Changing a minibinder's side chains against universal stress protein SAV1710

An exposed protein surface can ask for two kinds of chemistry at once: hydrogen-bond partners for its backbone and charged groups, and cover for its hydrophobic side chains. The site on the putative universal stress protein SAV1710 from Megamonas hypermegale posed this problem, with a largely nonpolar strand lying among helices and loops that carry charges. All structures and outcomes here were computed, and none was checked by experiment.

Target sequence: MSVNMKRILVPIDSSEIAERAMQQAIKVNRFGEAEIHILYVADINKLAINSYLSGNVLLEISKAGERILNAACDEFPESMHVVKVYRTGDPAEAIMDYAKEINTDLIIMGSRGLGLVRGVLLGSVSKYVLEHAKCPVLIVK

Starting binder sequence: MEEEKKEKNLIILLEILSLILSNVSNYSIKIYRDFPGDGDKNEIYIYITPDDSDDDIFLIKVPV

Backbone model:
């Protein structure tokens, strides 16, 4: 009897930590019953947007994001339903907005520590998601 | 939060715990209610640390 978990959100970047989160999502969805939504957020606050940014630069950023999503999607068994999602903006806000949009049942994400939460090093994005998510969250370090 | 949603969240927690604990032979578990300083959120936090504490740390938050 399945728990009727329909949508799992896996925020990713290009790091090894994202790989750990994806592997946990594969294990959790081992029967292939849920949609896996892999979300990449291009962080415009870190892109140093200024008056000299051109359409070509924005296009290349988008192409890089698509390559990251395609590579991540390839990590999942072909039998799984994987949805590739690209967003721009603040990663913490974009993750929470998308989770609400699809009524996510579980968020699985990695974290690189810059702050401690009960002895566990957490990054600002994962800490924000933990504090604001309305569904279960699994953090993998 | 409605009772059906609480039950679903707890079942998800049990499934996640079962998977994690079946793959880790030596570990410590710490369980807290609500994040420090937040109060009244009705959330369960579970920290799972393999005995080699610098790697493979798992943190699960579950609204109840």
């Amino acid at each position: 009897m399945s728990v009727n978990m329909k949508r799992i959100l896996v925020p990713i970047d290009s790091s090894e930590i994202a790989e750990r989160a994806m592997q946990q999502a594969i294990k959790v969805n081992r029967f292939g019953e849920a949609e896996i939504h892999i979300l990449y957020v291009a962080d415009i606050n870190k892109l140093a947007i200024n008056s000299y940014l051109s359409g070509n630069v924005l296009l290349e950023i988008s192409k890089a994001g698509e390559r990251i999503l395609n590579a991540a999607c390839d990590e999942f068994p072909e039998s799984m339903h994987v949805v590739k999602v690209y967003r721009t903006g603040d990663p913490a806000e974009a993750i929470m907005d998308y989770a609400k949009e699809i009524n996510t049942d579980l968020i699985i994400m990695g974290s690189r520590g810059l702050g401690l939460v009960r002895g566990v090093l957490l990054g600002s994005v994962s800490k924000y998601v933990l504090e604001h998510a309305k569904c279960p969250v699994l953090i993998v370090k | 939060m409605e009772e059906e949603k609480k039950e679903k969240n707890l079942i998800i927690l049990l499934e996640i715990l079962s998977l994690i604990l079946s793959n880790v032979s030596n570990y410590s578990i710490k369980i807290y209610r609500d994040f420090p300083g937040d109060g009244d959120k009705n959330e369960i936090y579970i920290y799972i640390t393999p005995d080699d504490s610098d790697d493979d740390i798992f943190l699960i938050k579950v609204p109840v």

The 64-residue binder paired its third strand with the target's backbone at V137, I139 and K141, while its first helix lay against the target's M5, V28, L106 and L138. Each step changed the binder and was compared with the current lead, initially the starting design.

The first step, I12->Y/L59->F, was predicted to be severely damaging. In the helix, Y12 added a hydrogen bond to target D105 but lost isoleucine's contact with target V3. In the third strand, F59 kept target L130 and I139 while exchanging L122 for V120. Binder I16 also lost touch with target L138. The larger rings may have shifted the fit, though neither change could be blamed individually.

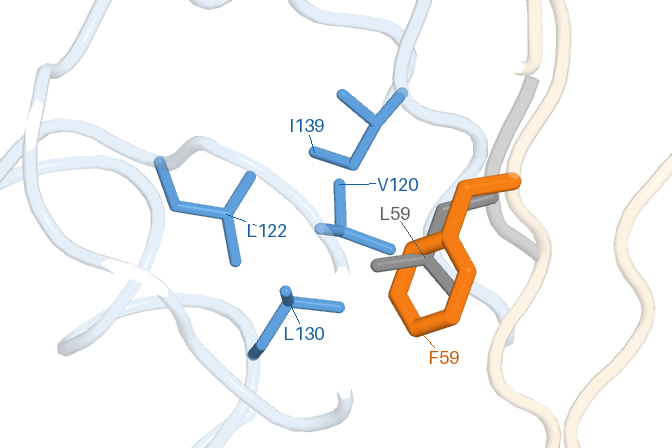
L59->F beside target V120, L122, L130 and I139, with the old side chain gray, the new one orange and target residues blue. Throughout, dashed lines are the polar contacts of just the one model drawn; only those that persist from model to model count as bonds in the text.

Y32->D/F35->M was predicted to be tolerated, with no net gain. Neither Y32, in the first strand, nor F35, in a loop, had made lasting contact with the target. M35 made none either, and D32 only grazed target R118, probably too loosely for their opposite charges to matter.

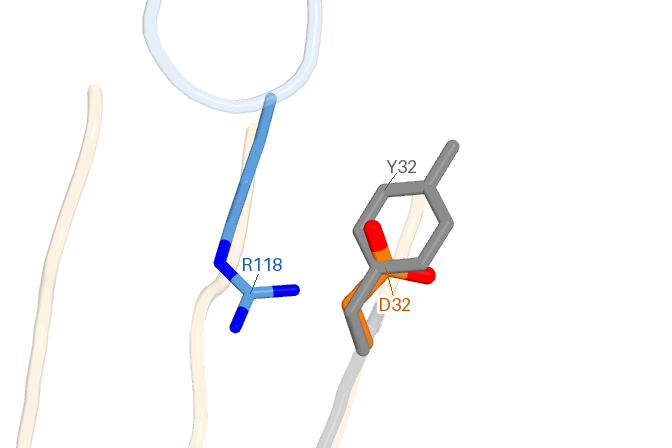
Y32->D near target R118.

For Y32->E alone, the prediction was again neutral. Glutamate reaches farther than aspartate, yet it too merely brushed target R118. The starting design remained the current lead.

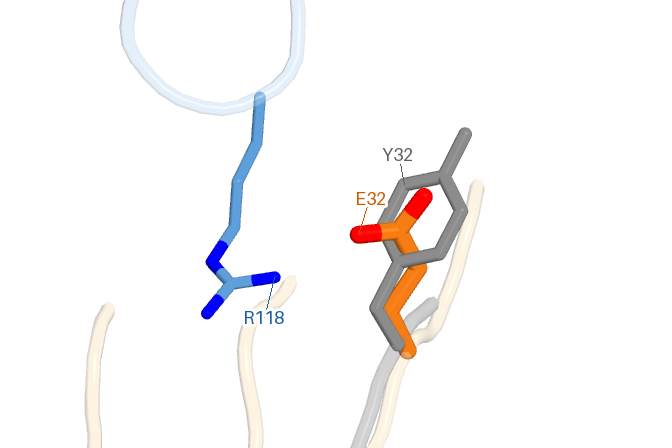
Y32->E near target R118.

N9->W/L59->W was predicted to be highly damaging. Helix residue N9 had rested against target P136, and L59 against target L122, L130 and I139. With both replaced by tryptophan, the binder could not be placed reliably, so its new contacts were unknown. Crowding by either large ring was a plausible cause.

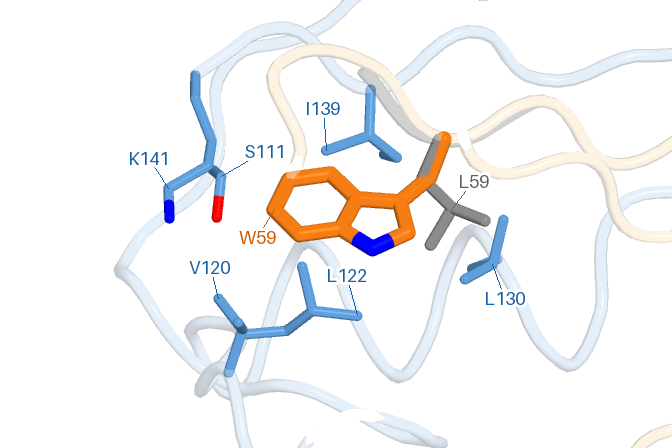
L59->W with target S111, V120, L122, L130, I139 and K141.

The next step, L59->H, was predicted to do heavy damage. Histidine retained the backbone hydrogen bonding and contact with target I139 but lost target L122 and L130. As a lone change, it showed that this side chain mattered even with the strand pairing intact. A flat, polar ring probably suited these hydrophobic neighbors poorly.

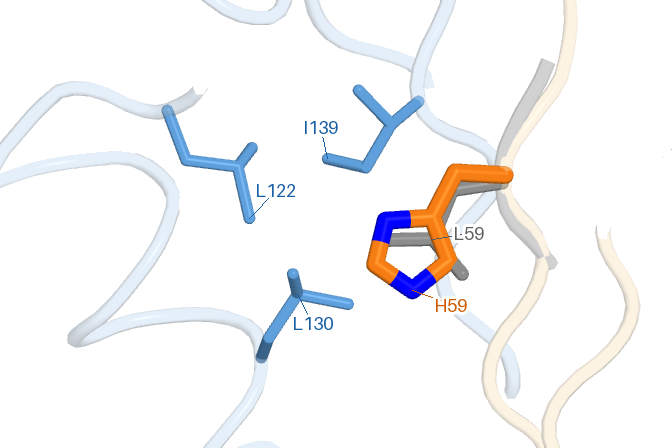
L59->H beside target L122, L130 and I139.

I12->V came out as tolerated in the prediction and was not carried forward. Valine, one carbon smaller, kept target M5 and P136 and traded V3 for L106. A branched hydrophobic side chain of either size appeared to serve at this helix position.

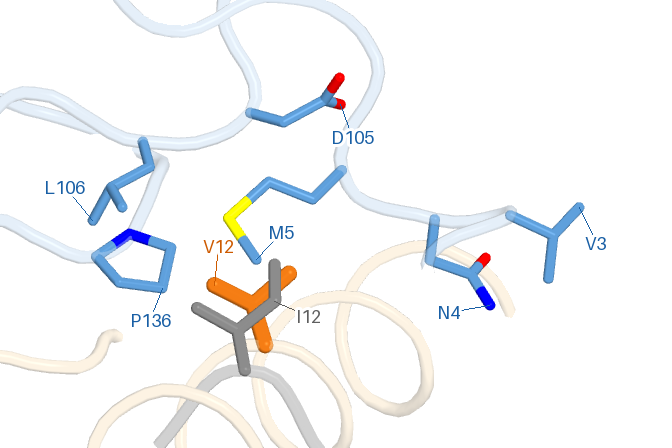
I12->V with target V3, N4, M5, D105, L106 and P136.

I16->M/F35->G was predicted to be damaging. Helix residue I16 had touched target L106 and L138, whereas the longer methionine reached M5 and V28, kept L106 and left L138. G35 lay only faintly against target R118. Uncovering target L138 may have been costly, but glycine could also have loosened the binder's loop, and the step did not separate these effects.

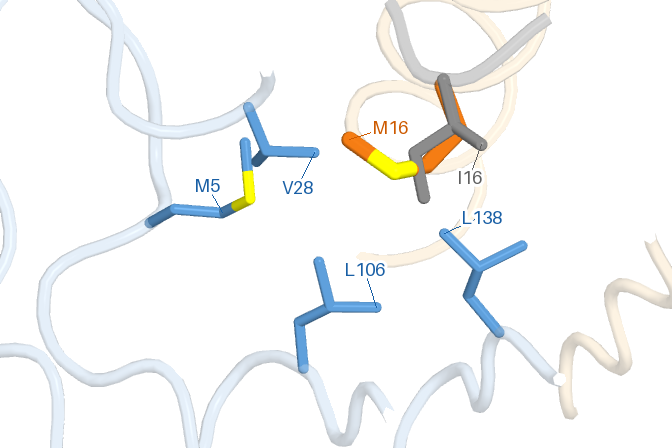
I16->M among target M5, V28, L106 and L138.

L19->V was predicted to be advantageous and became the current lead. Valine met the same target residues as leucine, K27 and V28. Earlier in the helix, binder I12 gained contact with target D105 and binder E15 with target M5, while binder K8 lost a hydrogen bond to the backbone of target N4. The shorter side chain may have let the helix settle better, although the contacts alone did not explain the gain.

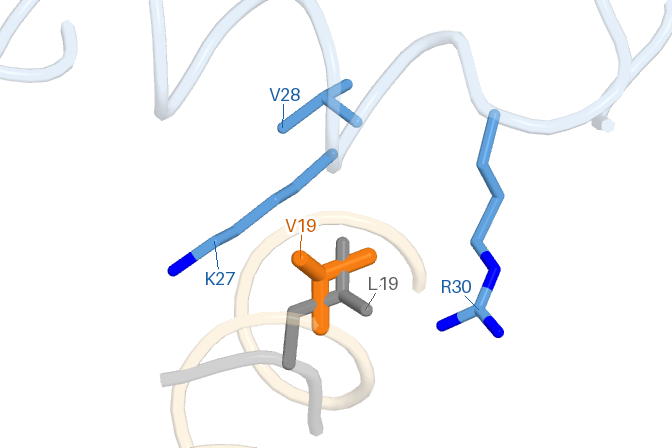
L19->V beside target K27, V28 and R30.

On this background, I16->V was predicted to be tolerated and left the current lead in place. Valine preserved the contacts with both target L106 and L138. Like isoleucine, and unlike methionine, it branches close to the backbone, a shape that may suit this spot.

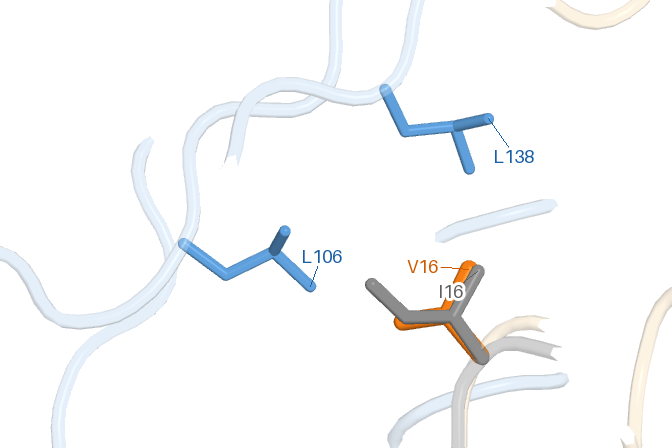
I16->V against target L106 and L138.

With N23->Q/D56->P, the predicted effect was advantageous, and both changes joined V19 in the current lead. N23, in the helix, had scarcely reached target K27; the longer glutamine lay against it and hydrogen-bonded to target Q24. In the loop before the third strand, D56 had skimmed target R20 and K141, whereas proline met target L114. Binder D55 gained a salt bridge to target K141 and binder L59 also reached L114, though binder Y45, Y47 and I57 each lost a contact. Added polar reach, a stiffer loop or both could have been responsible.

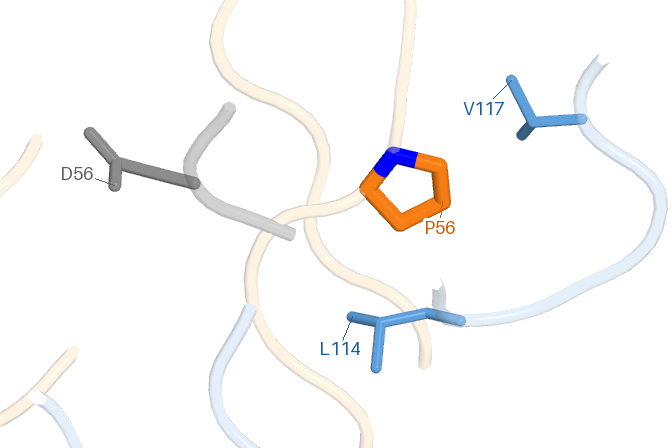
D56->P with target L114 and V117, the old binder overlaid on the new pose.

D55->E made no appreciable difference and was thus predicted to be tolerated. Glutamate kept this loop position's salt bridge to target K141, now lying against that lysine instead of target V117. Binder P56 lost contact with target L114 at no evident cost.

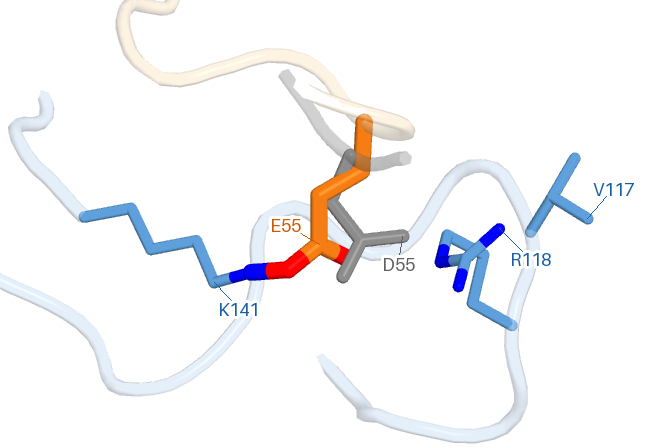
D55->E with target V117, R118 and K141.

K8->N/I57->Q was also predicted to be tolerated, without displacing the current lead. Asparagine gave up the helix's salt bridge to target D105, suggesting that the bridge was dispensable or offset by new contacts elsewhere. In the strand, Q57 hydrogen-bonded to target K141 backbone to backbone, just as isoleucine had.

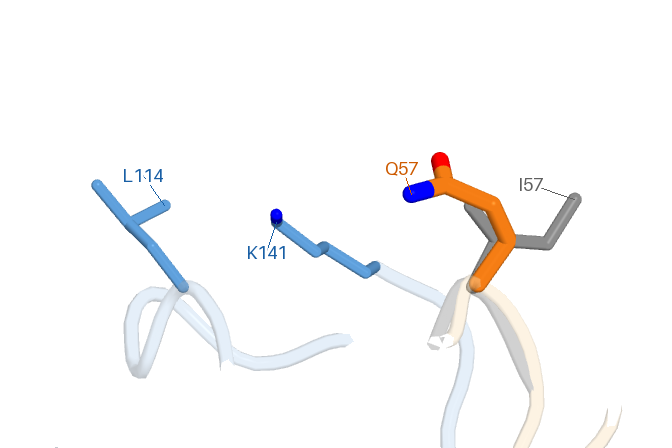
I57->Q near target L114 and K141.

The prediction for I11->R/D55->E was essentially unchanged from the current lead. Helix residue I11 had only skirted target S2 and N4, while arginine reached target M1, and E55 again bridged to target K141. A contact at the target's chain end, which is likely to be mobile, seemed to add little.

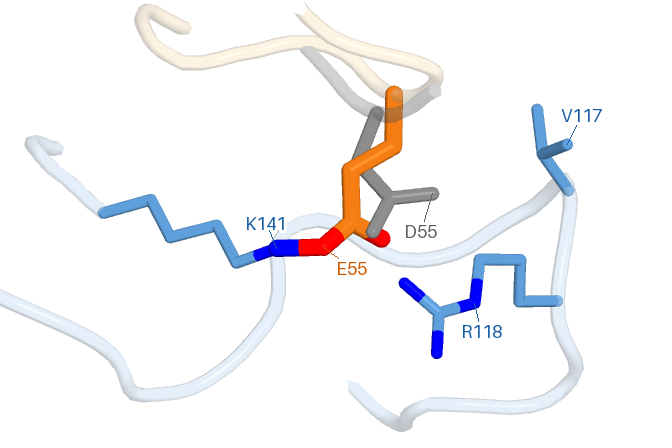
D55->E alongside target V117, R118 and K141.

Y32->E, now made on the current lead, was predicted to be tolerated once more. Tyrosine had no stable target partner, and glutamate again came only to the fringe of target R118.

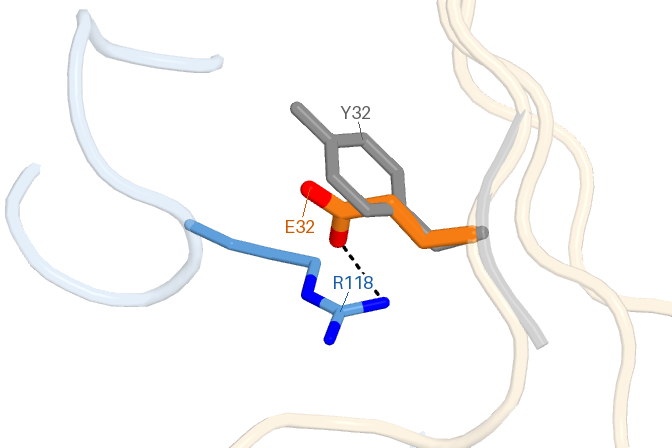
Y32->E and target R118.

D55->E/I57->A likewise proved neutral in the prediction. E55 maintained the salt bridge to target K141, and A57 kept the backbone pairing with it. Together with the glutamine variant, this suggested that position 57 contributed mainly through its backbone.

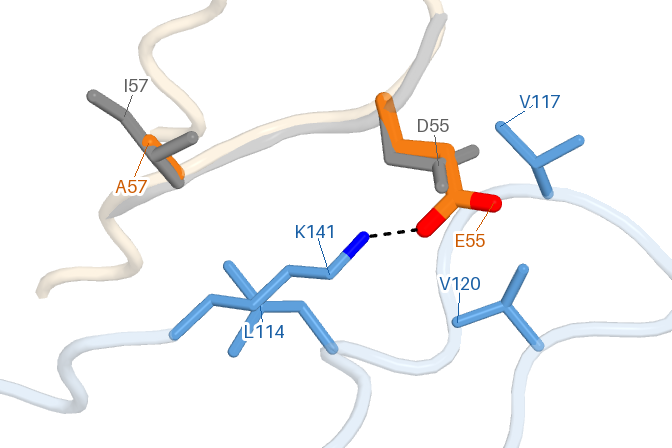
I57->A/D55->E with target L114, V117, V120 and K141.

L59->M was predicted to be tolerated but offered no advantage. Methionine kept the strand pairing and the contacts with target L130 and I139, exchanging L114 for L122. Being nonpolar and flexible, it could probably adapt to a space that suited the ring-shaped side chains poorly.

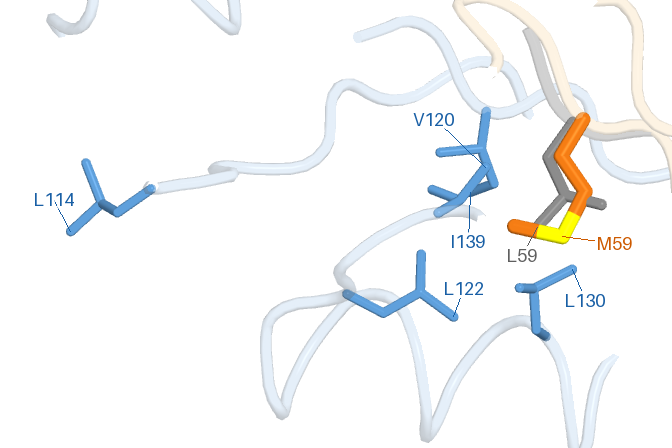
L59->M among target L114, V120, L122, L130 and I139.

The best design overall carried L19->V/N23->Q/D56->P. Its predicted interface was much better than the starting design's and was modelled with confidence.

Final binder sequence: MEEEKKEKNLIILLEILSVILSQVSNYSIKIYRDFPGDGDKNEIYIYITPDDSDDPIFLIKVPV

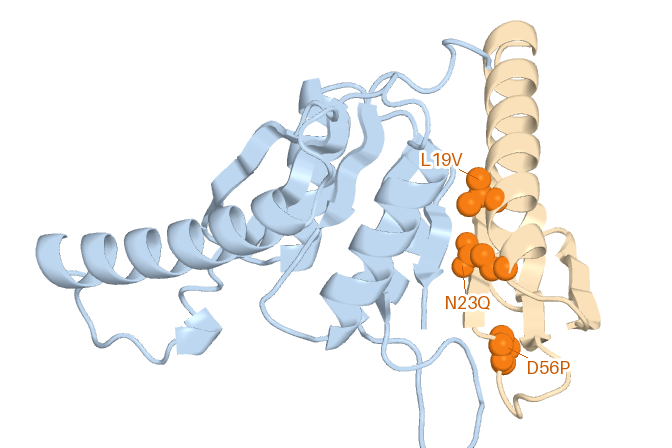
The final complex, with the target pale blue, the binder pale orange and side chains that differ from the start as orange spheres.

For this target, the predictions favored a paired strand supported by closely fitting hydrophobic side chains. Binder positions 57, 59 and 61 supplied backbone hydrogen bonds to target K141, I139 and V137. Binder F58 covered target L138 and V140, and binder P63 met target P136, though neither was varied. Position 59 did best with leucine or methionine against target L130 and I139. Along the helix, isoleucine or valine served at 12 and 16, and valine was preferred to leucine at 19. Glutamine at 23 and proline at 56 were favored as a pair, and either acidic residue at 55 could bridge to target K141.

Binder positions 8, 11, 32 and 57 accepted quite different side chains without predicted benefit. The predictions argued most clearly against histidine at 59. Phenylalanine or tryptophan there, tyrosine at 12, tryptophan at 9, methionine at 16 and glycine at 35 also warranted caution, although each appeared only within a damaging pair.